# Shaping a nanobody to a sigma-70 region 2 domain

The target is an RNA polymerase sigma-70 region 2 domain-containing protein from a Pseudonocardiales bacterium. Its site is mostly helical, mixing hydrophobic, aromatic and charged side chains.

Target sequence: MDEPHVFGPRPLAGFLSTMCGDGADDLLVAAGRGDMVAFADFYDRTVHAVYGLLRGVLGEAGGADQAAQRVYLTLWRTAPWFDPAGVSACSVLLLAARRELVKPLRAILAK

The starting binder was a 124-residue nanobody: QVQLVESVGGLVQPGDSLRLSCAASGPGFSVYSMAWFRQVPGKEREFVSHINPLLFAHYADSVEGRFTISRDSAKRTVYLQMNTLAPEDTAAYYCAAVIMLGGIRNRAFEIVSWGQGTLVTVSS

Predicted complex (target, then binder):
Amino acid sequence: MDEPHVFGPRPLAGFLSTMCGDGADDLLVAAGRGDMVAFADFYDRTVHAVYGLLRGVLGEAGGADQAAQRVYLTLWRTAPWFDPAGVSACSVLLLAARRELVKPLRAILAK
Amino acid sequence: QVQLVESVGGLVQPGDSLRLSCAASGPGFSVYSMAWFRQVPGKEREFVSHINPLLFAHYADSVEGRFTISRDSAKRTVYLQMNTLAPEDTAAYYCAAVIMLGGIRNRAFEIVSWGQGTLVTVSS
């Protein structure tokens, strides 16, 4: 577990597997049925890695806290449509995090 | 890192109530779970309660029903309302920012930072 996978061009699949572990799919399915306790557990299991990623890209000065909040609001809102047969909960979570990281980059480039 | 400062504790009588607060500054307050621990001299720190940003709280058996943890995002503050205090609740109380460790059914966490601690004394 000491090998750093988070930074650089390492495969994201390995990062995703480390980030969520077992049971994340079941928790997100339950959240989609309105189970707030399951969603809180999903949050607790995953936020360390998601926040680390957001902090690593956006820096310490800001944006990462609110970006993390938006990621999880998106997951809660869309959980009723989550289907683990098609895509893992971790993949959905990473896609939401990537959307938050792209927003600041597009704003900078649009100047 | 998030920095934490607890309110002044106090000396109270058995059956009294006391509310502790913990003010947070720096990044991460809205993302980390916040917790209270306590330490009786000569013993290790023990878990009291935690609350995640979704406002789900958990309590040690010894305090459940008597203590309530809450958080206020606007004030960046965590509270511990301690009701029906008994001499056994006498301890130094510490606020902490914690990360829940994923992938288990879990009660594991890692401490991000500690407050300085505040003494609560319930006379016998």

All structures and outcomes here are a model's predictions, unverified by experiment. Residues are numbered sequentially along each chain, not by an antibody scheme. Each variant was built on and compared with the template, the best design up to that point, and every change was to the binder.

## Around target D41 and D44

The first variant made S33P in CDR1, where serine grazed target D44. The change likely favored complex formation and entered the template. Proline lightly touched target D44 and V47, while binder V31 gained contact with target A68. With so little direct contact, proline may have helped by stiffening the loop.

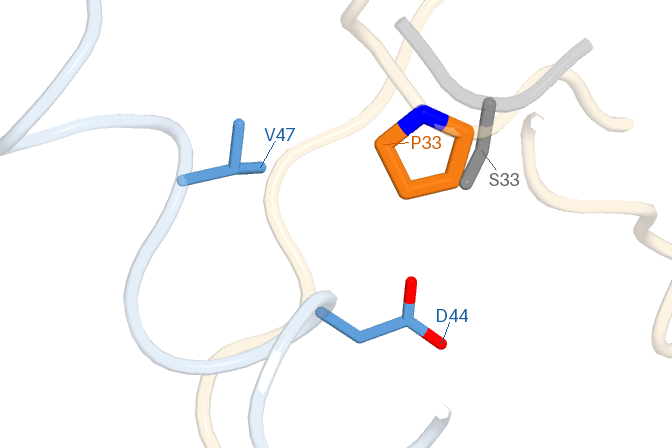
S33P beside target D44 and V47, with the old side chain gray, the new one orange and target residues blue. In every panel, a dashed line is a polar contact in that particular model; a bond that most other predictions lack is treated as absent in the text.

V98I and I104N came together in CDR3. V98 had no lasting target contact, and I104 rested on target A40. The pair strengthened the predicted association, and both were kept. I98 stayed out of contact, but N104 lay against target D41 and made a backbone hydrogen bond to it. A polar residue plausibly suited this acidic spot.

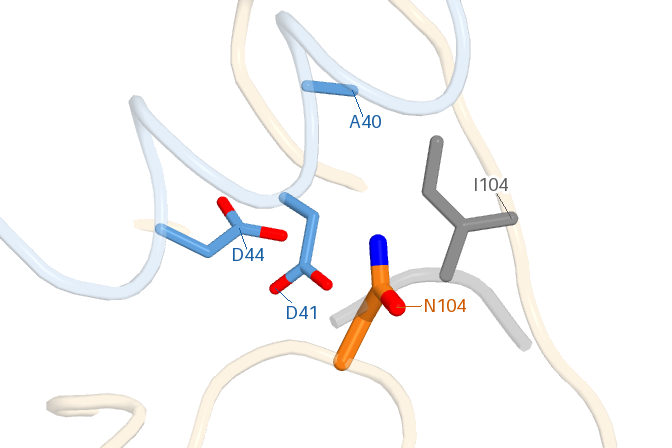
I104N with target A40, D41 and D44.

## CDR1 and the target's tyrosines

V31L was paired with P53Q. V31 made a backbone hydrogen bond to target Y43 and leaned on Y51 and D65, while CDR2's P53 also met Y43. The pair made for a far worse predicted binder. The model could not place it reliably, leaving no contacts to explain the loss.

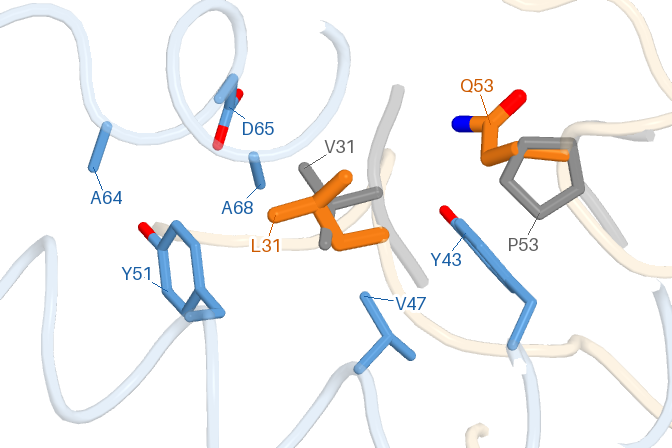
V31L and P53Q near target Y43, Y51 and D65.

Next came G28N with G103P. The G28 backbone hydrogen-bonded to target Y51 and D65, and G103 brushed target D41, D44 and R45. With these installed, the binder was expected to be far inferior. No dependable binding geometry emerged. Glycine allows backbone angles that other residues resist, so either loop may have been distorted.

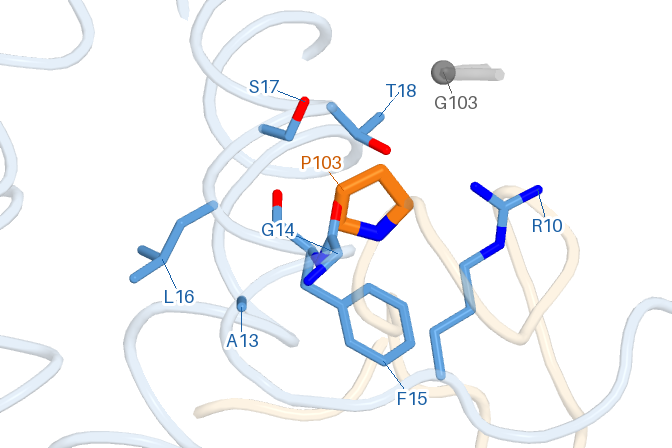
G103P, overlaid on the earlier design's pose, with target R10 and A13 through T18.

G28N was then combined with G103H, replacing the same glycines. This left a much weaker binder in the model. N28 hydrogen-bonded to target Y51 and R55 but no longer to D65, and H103 skimmed target G21, D22 and R45. The binder shifted, separating its Y32 from target Y51 and breaking the N104 bond to target D41. New hydrogen bonds apparently could not repay that displacement.

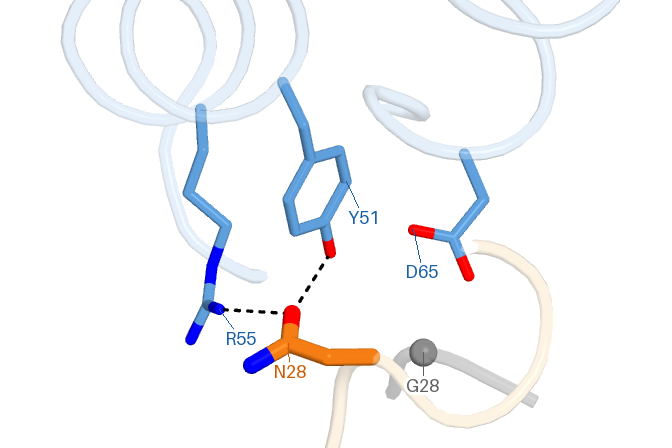
G28N with target Y51, R55 and D65.

V31I altered only the valine lying against target Y43, Y51 and D65. It likely left complex formation about unaffected and was not adopted. Isoleucine reproduced valine's contacts, suggesting room for a slightly larger beta-branched side chain but no reward for it.

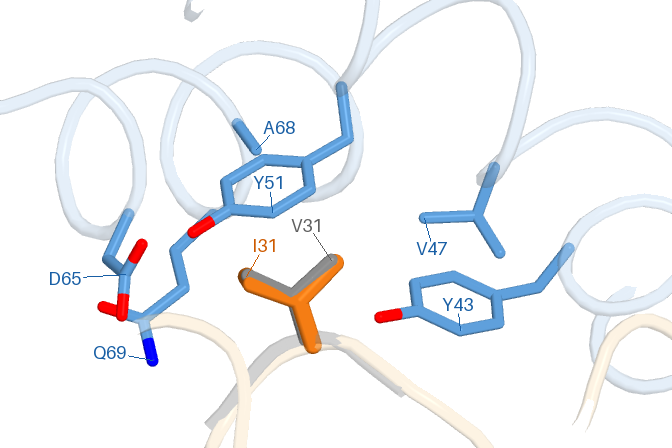
V31I among target Y43, Y51 and D65.

## CDR2 and the flanking loops

L54F changed the CDR2 leucine nestled against target F39, A40 and Y43. It weakened the predicted association relative to the template. Phenylalanine kept F39 and Y43 but lost A40, perhaps because a flat ring fitted the surface less closely than leucine.

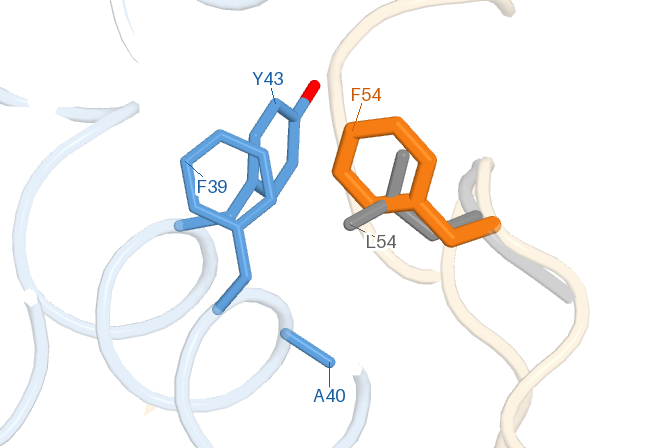
L54F against target F39, A40 and Y43.

G28S arrived with F109W. The glycine bonded to target Y51 and D65, whereas F109 had no regular target contact. Together they made for a much worse modelled binder. S28 only grazed target Y51 and R55, and W109 remained unengaged. Binder Y32 gained packing and a hydrogen bond with target H48, but binder P27 and N104 lost their packing against target R55 and D41, respectively. Losing the glycine's bonds is the likelier cause, though it was never replaced alone.

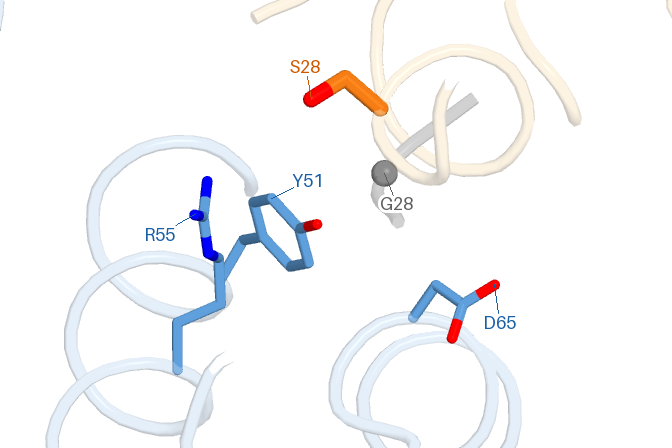
G28S near target Y51, R55 and D65.

V31I returned alongside N104I, changing the valine at target Y43, Y51 and D65 and the asparagine bonded to target D41. The resulting binder was predicted to be inferior. I31 again preserved its contacts, while I104 merely brushed target D41 and D44. Since V31I alone had been neutral, this pointed to N104 as the useful residue.

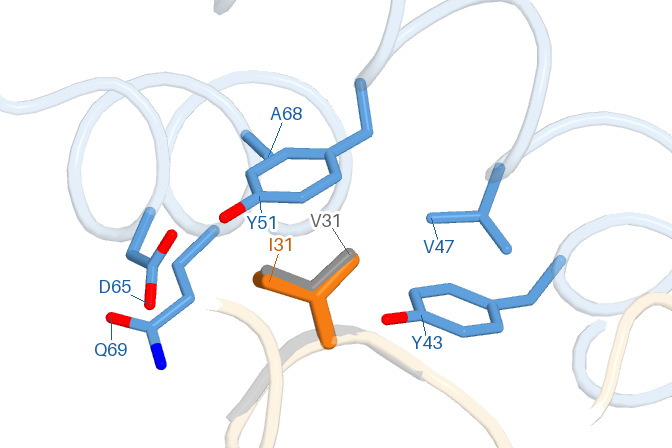
V31I with target Y43, V47, Y51 and D65.

E110S replaced a CDR3 glutamate with no persistent target contact. It left a roughly equally good binder in the model, and the template stood. Serine made no steady contact either, so the charge here seemed to matter little.

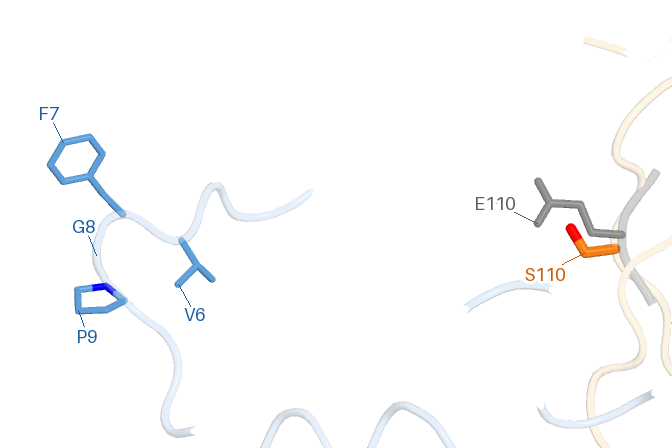
E110S with target V6, F7, G8 and P9.

F56S replaced the CDR2 ring covering target M36, V37 and A40. It likely disfavored complex formation strongly. Serine scarcely reached A40. Binder N52 gained a hydrogen bond to the A40 backbone, while N104 lost its bond to target D41. Uncovering the hydrophobic patch probably drove the loss.

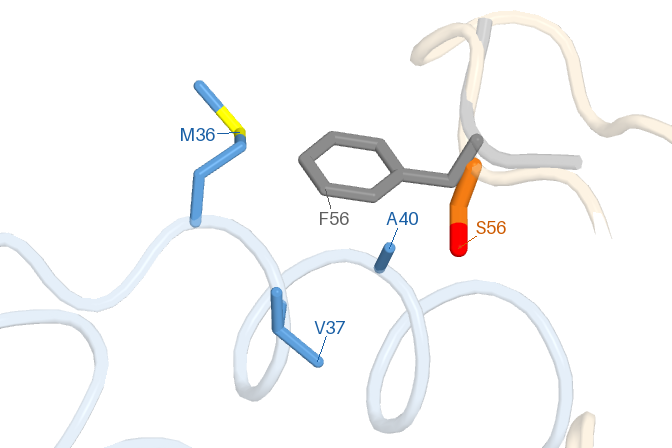
F56S at target M36, V37 and A40.

L54I was coupled with L101F. L54 touched target F39, A40 and Y43, while L101 had no steady partner. The pair greatly weakened the computed association. I54 lost Y43, and F101 reached target R10. Binder Y32 met target H48 and binder H50 bonded to target D44, but G28 lost its bond to target D65 and N104 let go of target D41. Either change could have caused this unfavorable exchange.

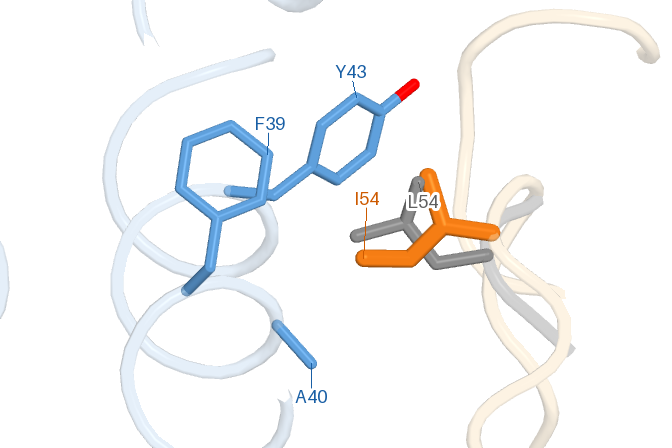
L54I beside target F39, A40 and Y43.

L54Y changed that same leucine, together with I111R at a position without steady target contact. These made for a far worse predicted binder, with no trustworthy placement. Tyrosine may have fitted poorly, as phenylalanine seemed to, but the arginine could also be responsible.

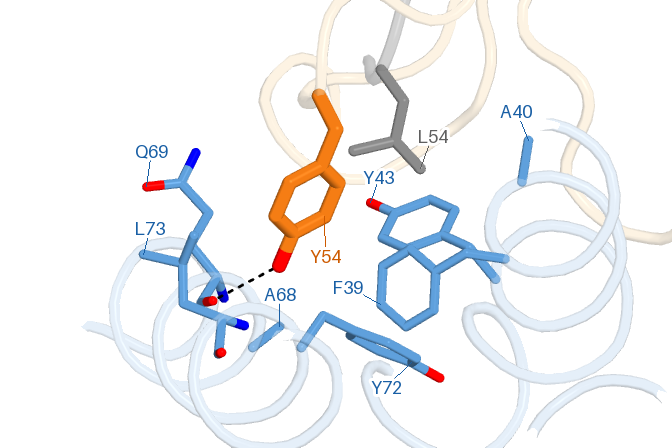
L54Y with target F39, A40, Y43 and Y72.

P53L stood alone, replacing the proline against target Y43. With it installed, the binder was expected to be greatly inferior. Its position on the target was uncertain, so contacts offered no explanation. Together with the P53Q variant, this suggested that CDR2 needed proline's compact, rigid ring.

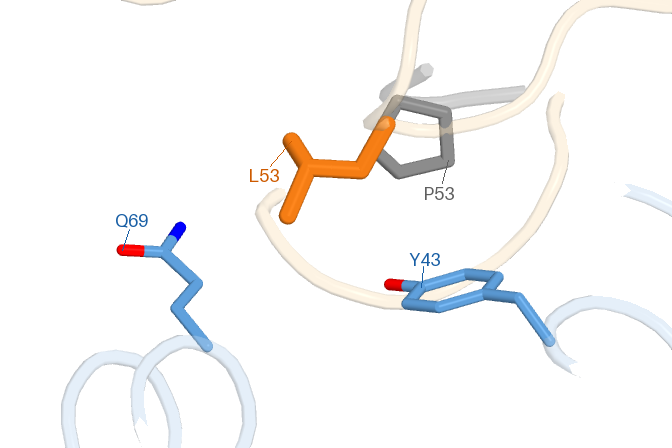
P53L near target Y43 and Q69.

## CDR1 and CDR3 around target H48 and D65

P27M and I99T changed residues resting on target R55 and H48, respectively. They left a far weaker binder by prediction. M27 kept R55 and added target E60, and T99 still met H48, but binder N104 detached from target D41. Lost loop rigidity or a less hydrophobic contact may have contributed, but the effects could not be separated.

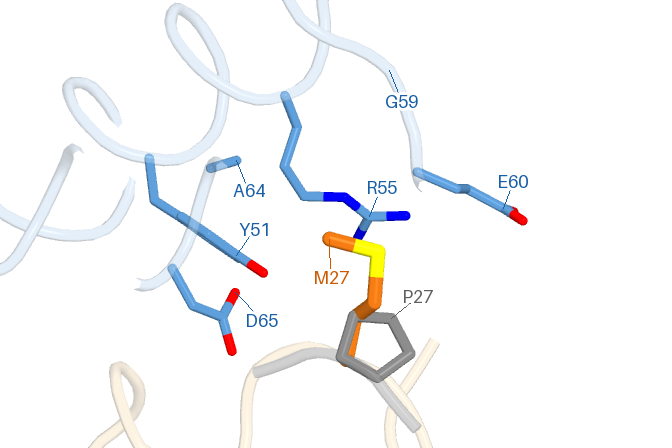
P27M with target R55 and E60.

S30L came with M100N. S30 skimmed target Y43, D65 and Q69, and M100 lay against target D44. The pair likely left complex formation much as it was, and was not carried forward. L30 settled against D65 and Q69, and N100 added a hydrogen bond to D44. Binder N104 again lost target D41, so gains and losses may have cancelled.

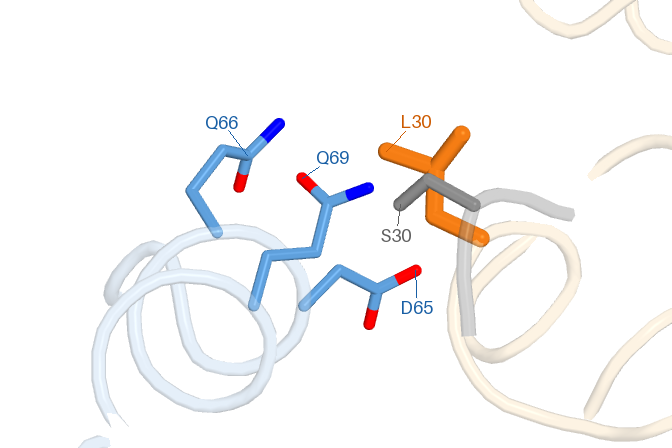
S30L beside target D65, Q66 and Q69.

Y32W was joined by E110D. Y32 leaned on target Y51, while E110 had no lasting contact. The pair strengthened the predicted association, and both entered the template. W32 spanned target H48 and Y51, while D110 stayed unengaged. The broader ring, reaching H48 without sacrificing the other main contacts, is the likelier contributor, though it was not tested alone.

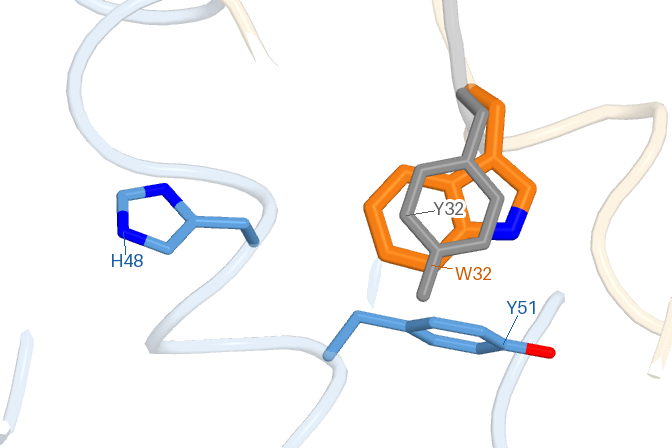
Y32W with target H48 and Y51.

## The whole interface

The best design carried S33P, V98I, I104N, Y32W and E110D. It was predicted to bind far better than the start, with a confidently modelled interface.

Final sequence: QVQLVESVGGLVQPGDSLRLSCAASGPGFSVWPMAWFRQVPGKEREFVSHINPLLFAHYADSVEGRFTISRDSAKRTVYLQMNTLAPEDTAAYYCAAIIMLGGNRNRAFDIVSWGQGTLVTVSS

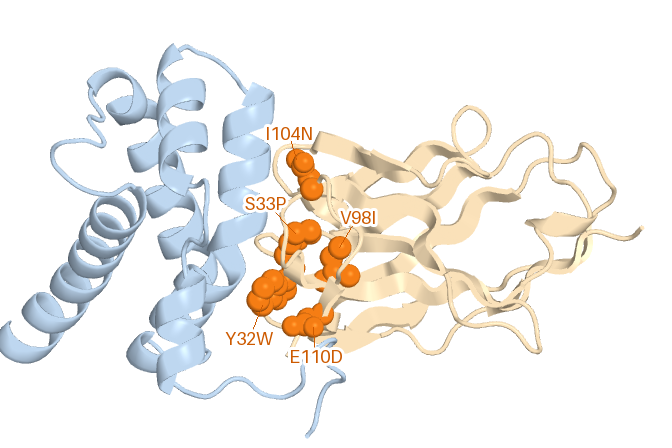
The final complex, target pale blue and binder pale orange, with side chains that differ from the start as orange spheres.

## What this target wants

In CDR2, the predictions favor a hydrophobic surface: P53 against target Y43, leucine at 54 across target F39, A40 and Y43, and a large nonpolar F56 over target M36, V37 and A40. Binder N52 supplies a hydrogen bond to target D44.

In CDR1, they favor G28 with its backbone bonds to target Y51 and D65, valine or isoleucine at 31, and proline at 33. A broad aromatic at 32, spanning target H48 and Y51, also appears useful. In CDR3, they favor asparagine over isoleucine at 104, beside target D41, with I99 and M100 resting on target H48 and D44.

The predictions argue against replacing P53, swapping L54 for an aromatic, or making position 56 small and polar. Changing G28, G103, P27 or I99 also looks risky, although that evidence comes only from paired changes. Extra contacts alone were not enough: variants that gained them while disturbing existing ones were predicted to bind no better, and usually much worse.